The target is small ribosomal subunit protein eS17 from Candidatus Verstraetearchaeota.

Target sequence: MGKVRIGKVKAIAVELTERYPNVFTTDFETNKKLVYQYSDIRSKHLGNRVAGYITRLLVSKKKREEAIAAEEAELAKMAGSEDKAPEAPSEPAPQETGSTEGAAAGTEKTTE

Starting nanobody, numbered sequentially rather than by an antibody scheme: QVQLVESGGGLVQAGGSLRLSCAASERTSSLNLMGWFRQAPGKEREFVAAINFLLDNTDYADSVKGRFTISRDNNKNTISLQMNSLKPEDTAVYYCAADSRSLRMRLEEDYKHWGQGTQVTVSS

The predicted pose of the binder on its target:
């Protein structure tokens, strides 16, 4: 029972997402409407199951893409950090951080 | 390579009936959409009826609904179109068409495979 119906649901979902790669979203209620708009499915039971499958596919895809982007951002951050830390702590004093600065503290220096 | 062969066309008097058949020459387990289009002289080809084996549904043009019935024969690679209460305006070349994957049934551009057509003539 479920095996044959699950195979149909998967086949329909894959076809919809391949034929219309930029239409479906990660929101189930939106995908329900889109499934009926982009196919001739008449059964609410079938359409809802297809929409659920598409939603799971795209949520998983989005999570994978976010994980890859986070990995790339960490690598870029590490590469930037390595580029910027060539010197040992030969920099002796905290520079402007502790002092001032009010320099900006002359915020009224807009003449203006 | 899929080949579609229509049969059953001919001449019939108005009010009569005809049964068209379409057989696919190769594996029909990969053809989820099969249907019929027709083209009358001087007109564009139009959708008549289709059956989608993945969606388990059928669809009909409004002009034939209630008069025509599309069905699958026991052989998965054959469909039939039973045409009852035929009218002179049903006169056309009828084409069998199929696609492996499409989930929309009315759009001519979604059908990848086409037969050569069979003439149906309904005399008044």
């Amino acid at each position: 029972m479920g095996k044959v119906r699950i195979g149909k649901v998967k086949a329909i979902a894959v076809e919809l997402t391949e034929r219309y790669p930029n239409v479906f979203t990660t929101d189930f209620e939106t995908n329900k409407k889109l499934v009926y708009q982009y196919s001739d499915i008449r059964s609410k039971h079938l359409g809802n199951r297809v929409a659920g499958y598409i939603t799971r596919l795209l949520v998983s895809k989005k999570k994978r893409e976010e994980a890859i982007a986070a990995e790339e951002a960490e690598l870029a951050k590490m590469a930037g950090s390595e580029d910027k830390a060539p010197e040992a702590p030969s920099e002796p004093a905290p520079q402007e951080t502790g002092s001032t600065e009010g320099a900006a503290a002359g915020t009224e220096k807009t003449t203006e | 390579q899929v080949q579609l062969v229509e049969s059953g066309g001919g001449l019939v008097q108005a009010g009569g009936s005809l049964r068209l058949s379409c057989a696919a020459s190769e594996r029909t387990s990969s053809l989820n959409l099969m249907g019929w289009f027709r083209q009358a002289p001087g007109k564009e080809r139009e959708f008549v009826a289709a059956i989608n084996f993945l969606l388990d549904n059928t669809d009909y043009a409004d002009s034939v609904k209630g008069r025509f019935t599309i069905s699958r024969d026991n052989n998965k690679n054959t469909i039939s179109l039973q045409m009852n209460s035929l009218k002179p305006e049903d006169t056309a070349v009828y084409y069998c068409a199929a696609d492996s994957r499409s989930l929309r049934m009315r759009l001519e551009e979604d059908y990848k495979h086409w037969g050569q057509g069979t003439q149906v003539t309904v005399s008044s």

All structures and effects on binding described here are computed predictions, not laboratory measurements.

Predicted binding strength for the L55G+D56Y+R101H+M105K variant is far lower than for the starting design, which serves as the reference until a variant improves on it. In the reference, binder Leu55 rests against target Ile12, Asp40 and Ile41, while binder Asp56 and Arg101 form salt bridges with target Lys8 and Glu18, respectively. The replacements remove that leucine side chain and both charge pairs. The variant cannot be placed reliably on the target, however, and no single replacement can be blamed.

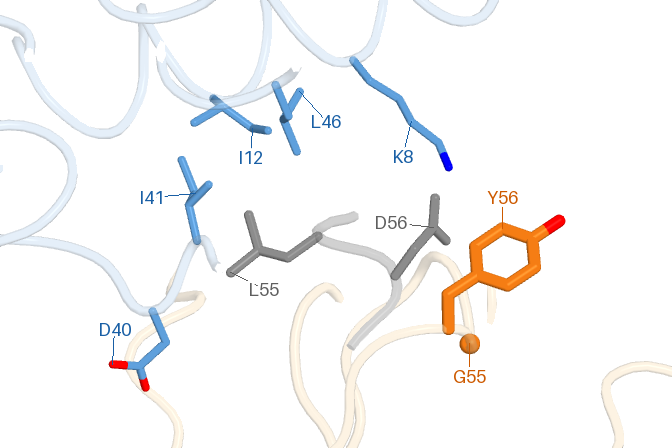
D56Y and L55G are overlaid on the reference pose, with old side chains gray, new ones orange, and target Lys8, Ile12, Asp40, Ile41 and Leu46 blue. Only one of the repeated predictions is pictured each time, with dashes for its possible hydrogen bonds; the text goes by what most predictions agree on, which may be fewer bonds.

Carrying L55F alone, the binder is expected to attach much less firmly. Phenylalanine keeps this CDR2 position hydrophobic but brings a larger, rigid ring to the patch around target Ile12 and Ile41. No dependable binding mode emerges, so the contacts do not explain why it fares poorly in this sequence.

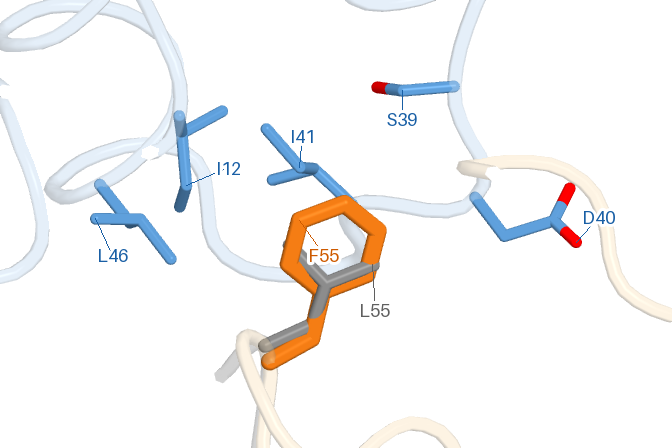
L55F is shown beside target Ile12, Ser39, Asp40, Ile41 and Leu46.

Against the target, the R101D variant is predicted to perform worse than the reference. Binder Arg101, in CDR3, lies along target Glu15 and pairs with Glu18 on the same helix. Aspartate shortens the side chain and reverses its charge beside these two carboxylates. Repulsion is a reasonable inference, although the variant's placement is uncertain.

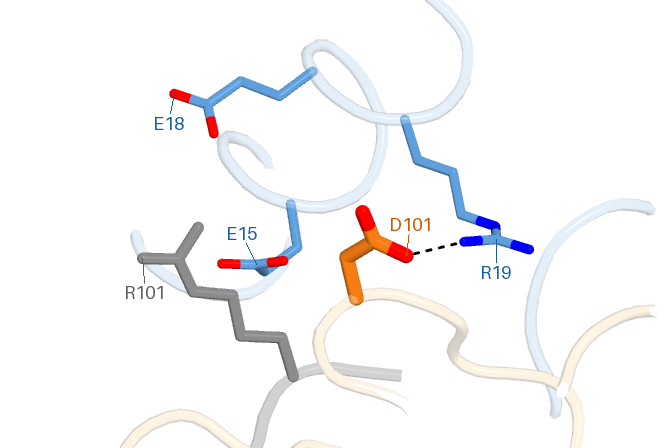
R101D is shown with target Glu15, Glu18 and Arg19.

The F53V+L54R+R101G+R104E variant loses a great deal of predicted affinity. In the reference, binder Phe53 only grazes target Lys8, but binder Leu54 covers target Ala11 and Ile12, and binder Arg104 hydrogen-bonds to target Tyr20 while leaning on Tyr38. The variant, which has no well-defined pose, charges the nonpolar position 54 and removes two interface arginines. Any of these changes could contribute.

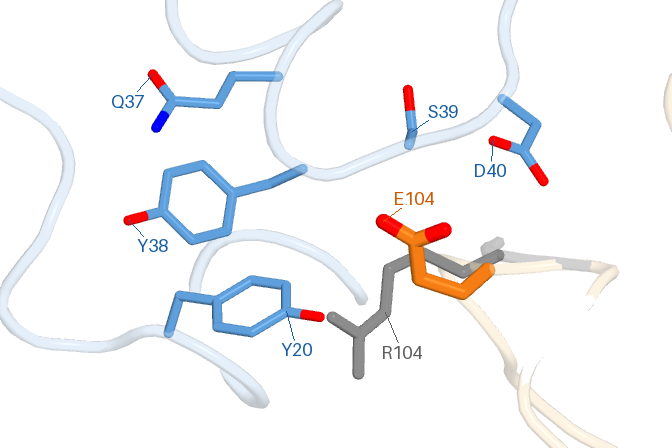
R104E is overlaid on the reference pose near target Tyr20, Gln37 and Tyr38.

The binder with L55N+R101H+L103K+R104M is predicted to underperform the reference by a wide margin. Binder Leu103 normally nestles among target Ile12, Glu15, Leu16 and Ser39, with a backbone-to-backbone hydrogen bond to target Asp40. Lysine here and asparagine at binder position 55 put polar groups where leucines cover hydrophobic surface. That is plausibly costly, but with four replacements and no trustworthy geometry, the cause stays open.

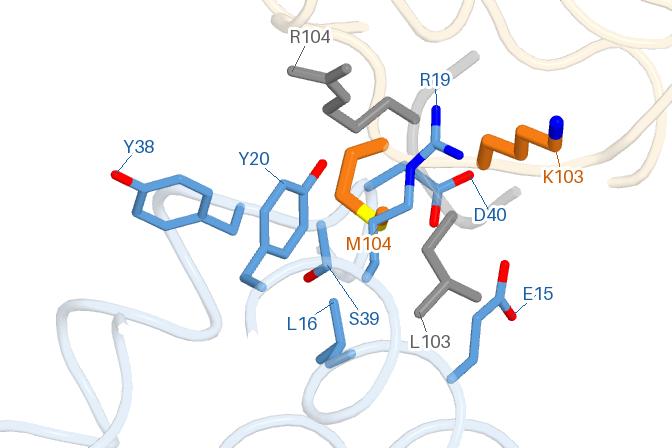
L103K and R104M appear with target Glu15, Leu16, Tyr20, Tyr38 and Asp40.

When N57I+D99S is introduced into the reference, predicted binding declines. Binder Asn57 hydrogen-bonds to the backbone of target Asp40 and touches Arg42 in the same loop, whereas binder Asp99 hardly reaches target Arg19. An isoleucine side chain cannot form a hydrogen bond, which may matter, but the new arrangement is unresolved and the two effects cannot be separated.

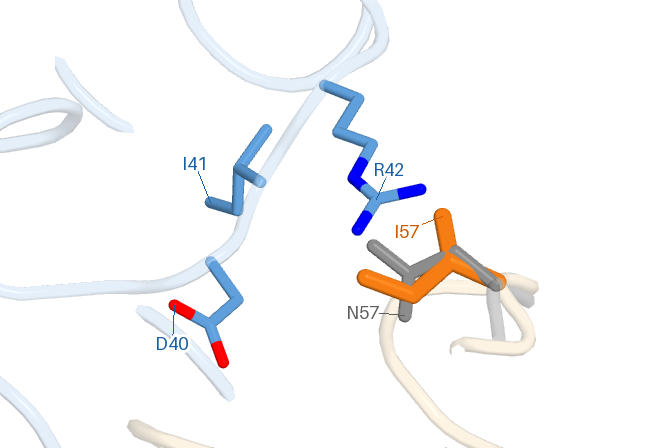
N57I is shown beside target Asp40, Ile41 and Arg42.

Predicted binding strength for the R104K variant is higher than for the reference. Binder Arg104 bonds to target Tyr20 and lies against Tyr38. The lysine keeps the contact with target Tyr38, adds one with Ser39, and donates its hydrogen bond to the backbone of target Gln37 instead. A slimmer side chain of the same charge may fit better where this target helix runs into a loop. R104K is carried forward in the new reference.

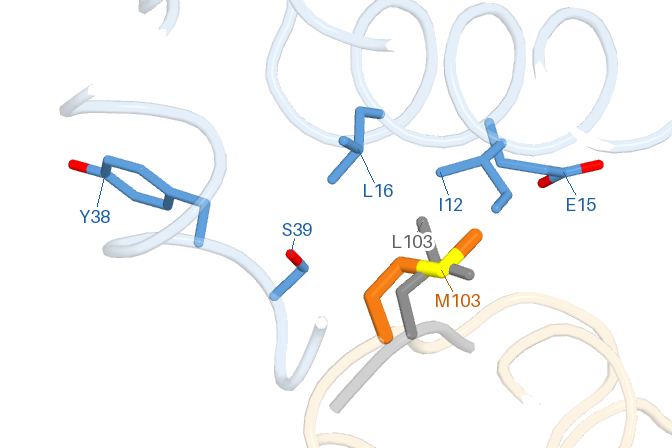
L103M is shown with target Ile12, Glu15, Leu16, Tyr38 and Ser39.

The R104K variant just described belongs later in the series, after two single replacements that are each compared with the starting design. In the first of these, predicted binding strength for L103M is lower than for that design. Binder Met103 touches the same target residues as leucine, namely Ile12, Glu15, Leu16 and Ser39, and keeps the backbone bond to target Asp40. The contacts therefore do not explain the loss, though branched leucine may fill the space better than flexible methionine.

Carrying L54E, the binder is expected to attach less firmly than the starting design. Binder Leu54 covers target Ala11 and Ile12, neither of which offers a side-chain partner for a carboxylate. The variant has no reliable pose, but the cost of drawing glutamate out of water onto this nonpolar surface is a likely reason.

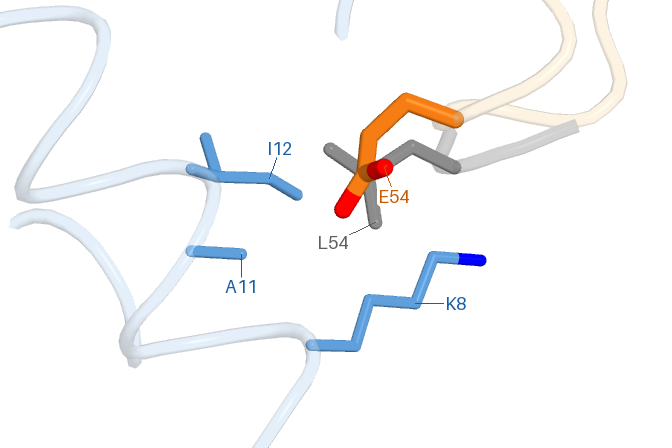
L54E is shown beside target Lys8, Ala11 and Ile12.

R104K follows these two and, as described, is predicted to perform better than the starting design. Its lysine faces target Gln37, Tyr38 and Ser39, and this variant is the reference from here.

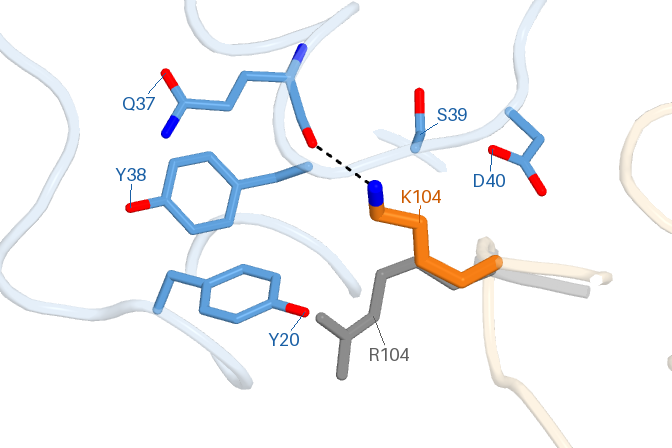
R104K appears with target Tyr20, Gln37, Tyr38, Ser39 and Asp40.

The N57Q+S102A variant gains predicted affinity. Binder Asn57 bonds only to the backbone of target Asp40, whereas the longer Gln57 reaches the backbones of both Asp40 and Arg42 and lies against target Ile41 and Arg42. Binder position 102 merely brushes target Arg19 before and after, and binder Leu55 loses contact with target Asp40. The amide's extra reach is an appealing explanation, though it is not tested alone. Both replacements enter the reference.

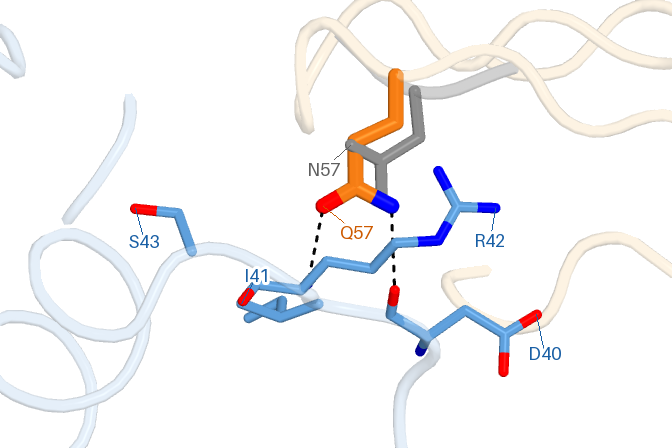
N57Q is shown with target Asp40, Ile41, Arg42 and Ser43.

The binder with F53V+L55P+D56P+R101P falls far short of the reference in predicted binding. The prolines replace binder Leu55, which covers target Ile12 and Ile41, and binder Asp56 and Arg101, which in this reference pair with target Lys8 and Glu15. Proline also restricts the backbone and lacks an amide hydrogen, so both CDR loops may be distorted. No credible pose is available to confirm this.

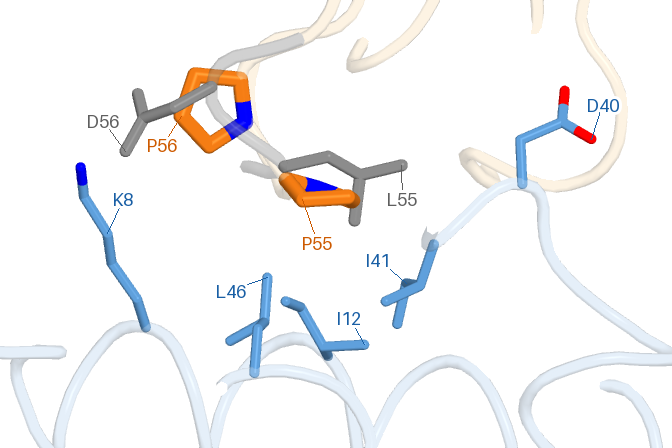
L55P and D56P appear near target Lys8, Ile12, Asp40 and Ile41.

When D56N+D99E+A102P+R106L is introduced, predicted binding declines sharply. Binder Asn56 makes a hydrogen bond to target Lys8 in place of a salt bridge, and binder Glu99 fails to keep the salt bridge that Asp99 forms with target Arg19 in this reference. Binder Pro102 has no stable contact, and position 106 stays marginal. Binder Leu103 also gives up target Ile12 and picks up Arg19. Weaker charge pairing and a shifted CDR3 may both contribute.

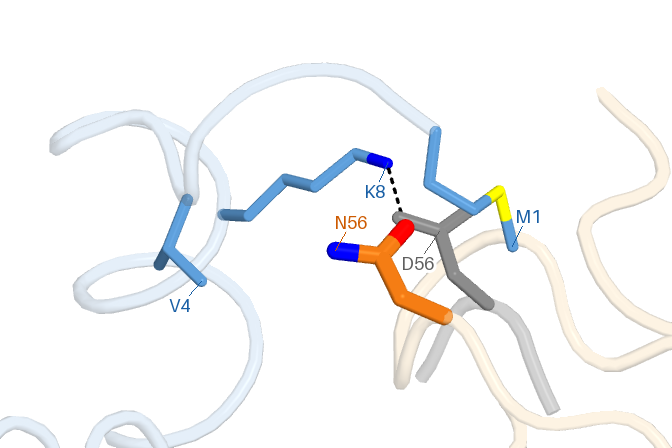
D56N is shown with target Met1, Val4 and Lys8.

Predicted binding strength for the S29D+L33K+L55F+R106K variant is higher than for the reference. Binder Phe55 keeps the leucine's contacts with target Ile12 and Ile41 and adds Asp40 and Leu46. The CDR1 positions 29 and 33 make no lasting target contact, and binder position 106 still only skims target Asp40. Meanwhile, target Glu15 exchanges its salt bridge with binder Arg101 for hydrogen bonds to the backbones of binder Ala102 and Leu103.

All four replacements are carried forward. Since L55F alone is strongly unfavorable in the starting design, the ring's effect seems to depend on the surrounding sequence, and the contacts do not reveal which accompanying or earlier replacement accommodates it.

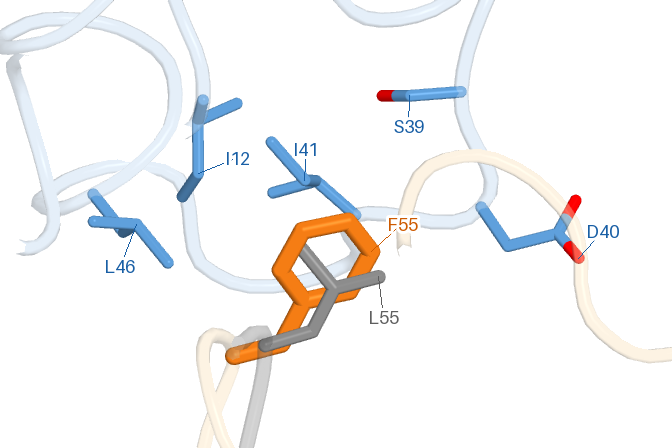
L55F appears among target Ile12, Ser39, Asp40, Ile41 and Leu46.

Carrying F55H+D59S+S100D+R101Y, the binder is expected to attach far less firmly. Histidine offers a more polar ring to target Ile12, Ile41 and Leu46, and serine cannot reproduce the salt bridge between binder Asp59 and target Arg42. Binder positions 100 and 101 sit at the fringe of target Glu15, where a new aspartate could be repelled. These remain inferences, because the variant finds no convincing placement.

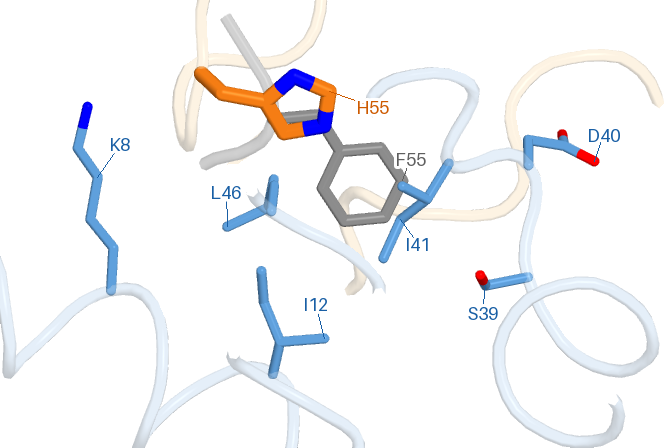
F55H is overlaid on the reference pose near target Ile12, Asp40, Ile41 and Leu46.

Against the target, the Q57Y+L103V variant is predicted to perform much worse than the reference. Tyrosine removes the amide through which binder Gln57 holds the backbone of target Asp40 and Arg42. Valine is shorter than binder Leu103 and may not reach target Leu16. The resulting geometry is uncertain, and either replacement or both could be responsible.

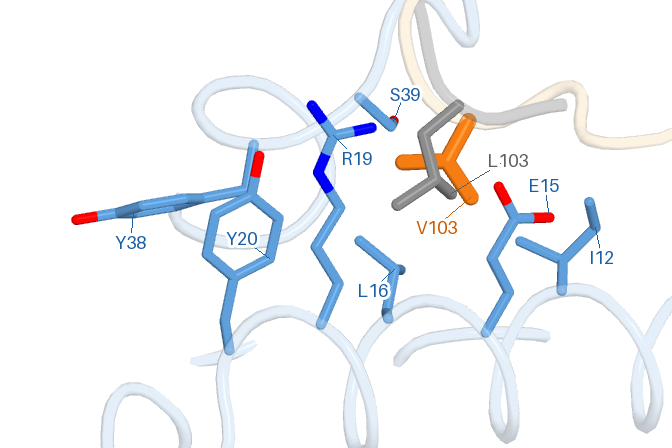
L103V is shown with target Ile12, Glu15, Leu16 and Ser39.

The T58I+M105F variant roughly keeps its predicted affinity. Binder positions 58 and 105 hydrogen-bond through their backbones to target Arg42 and Asp40, respectively, and both bonds survive, which probably explains the tolerance. Binder Phe105 adds packing against target Asp40, while binder Asp110 replaces Asp59 as the like charge near that residue. With no clear gain, the reference is retained.

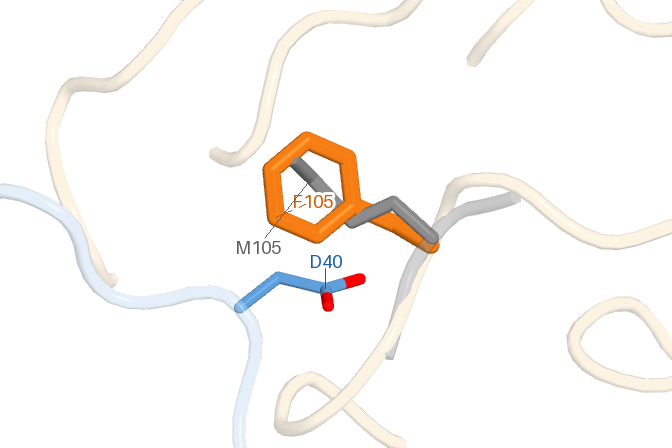
M105F is shown beside target Asp40.

The binder with F55I+Q57R is predicted to underperform the reference severely. Binder Ile55 touches the same four target residues as phenylalanine. Binder Arg57, however, loses both of glutamine's hydrogen bonds and sets a positive charge beside target Arg42, and the backbone bond from binder Thr58 to that residue disappears too. The contacts point toward position 57, although a poorer fit of isoleucine cannot be excluded.

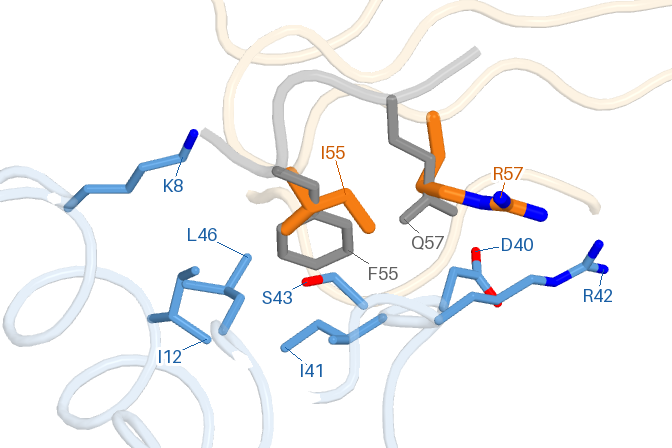
F55I and Q57R appear with target Ile12, Asp40, Ile41, Arg42 and Leu46.

When L54F+T58I+M105V+K106Y is introduced, predicted binding drops steeply. In the reference, binder Leu54 rests on target Ile12, binder Thr58 and Met105 bond through their backbones, and binder Lys106 is peripheral. T58I is tolerated alongside M105F, so suspicion falls more on the new rings or on the β-branched valine. Without a settled pose, these possibilities cannot be distinguished.

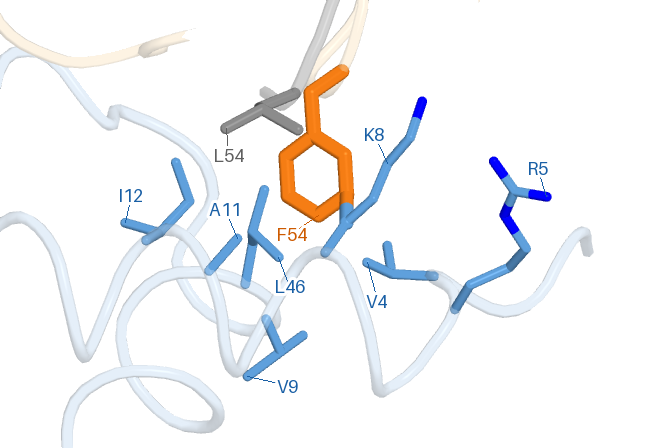
L54F is shown near target Val4, Lys8, Ala11 and Ile12.

Predicted binding strength for the F55Y+D59S+R101Y+L103F variant is far lower than for the reference. Binder Tyr55 adds a hydrogen bond to target Asp40, binder Tyr101 lies against target Arg19 and bonds to Tyr20, and binder Phe103 occupies the leucine's site. In exchange, the salt bridge to target Arg42 and the bonds from the CDR3 backbone to target Glu15 are lost. Those losses may outweigh the added aromatic contacts, though no replacement is isolated.

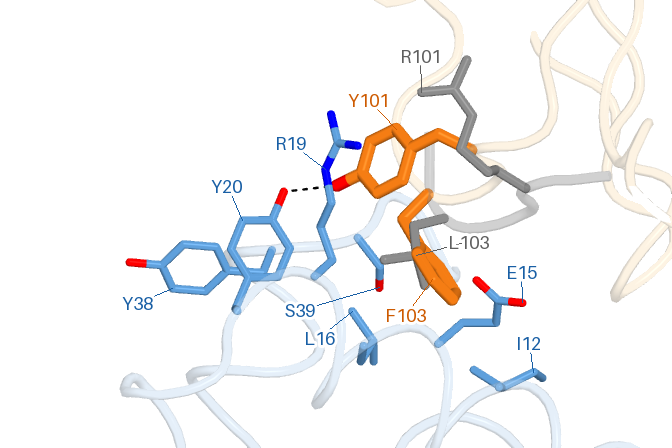
L103F and R101Y appear with target Ile12, Glu15, Leu16, Arg19 and Tyr20.

The best design overall carries S29D+L33K+L55F+N57Q+S102A+R104K+R106K. It is predicted to bind far better than the starting nanobody, with moderate confidence in the modelled interface.

Final sequence: QVQLVESGGGLVQAGGSLRLSCAASERTDSLNKMGWFRQAPGKEREFVAAINFLFDQTDYADSVKGRFTISRDNNKNTISLQMNSLKPEDTAVYYCAADSRALKMKLEEDYKHWGQGTQVTVSS

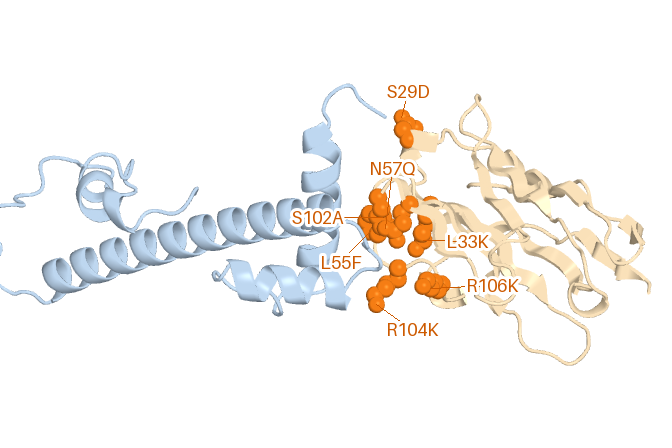
The whole final complex shows the target in pale blue and the binder in pale orange, with side chains that differ from the start as orange spheres.

The predictions favor a binder that uses CDR2 and CDR3 to grip both the target helix bearing Lys8, Ile12, Glu15 and Leu16 and the target loop from Ser39 to Arg42. Leucine is preferred at binder position 54 and at 103, where even methionine falls short. Position 55 appears to need a hydrophobic side chain, with phenylalanine favored only in the company of other replacements. Glutamine at 57, introduced together with Ala102, suits the target loop's backbone, and lysine is preferred over arginine at 104, beside target Tyr38 and Ser39. Binder Asp56 and Asp59 supply partners for target Lys8 and Arg42, while binder positions 58 and 105 bond through their backbones and allow some variation.

The predictions disfavor an acidic residue at binder position 54 or 101. On the weaker evidence of combined replacements, they also argue against prolines in the contact loops, side chains without an amide at 57, smaller, bulkier or charged residues at 103, and giving up the salt bridges at 56 and 59.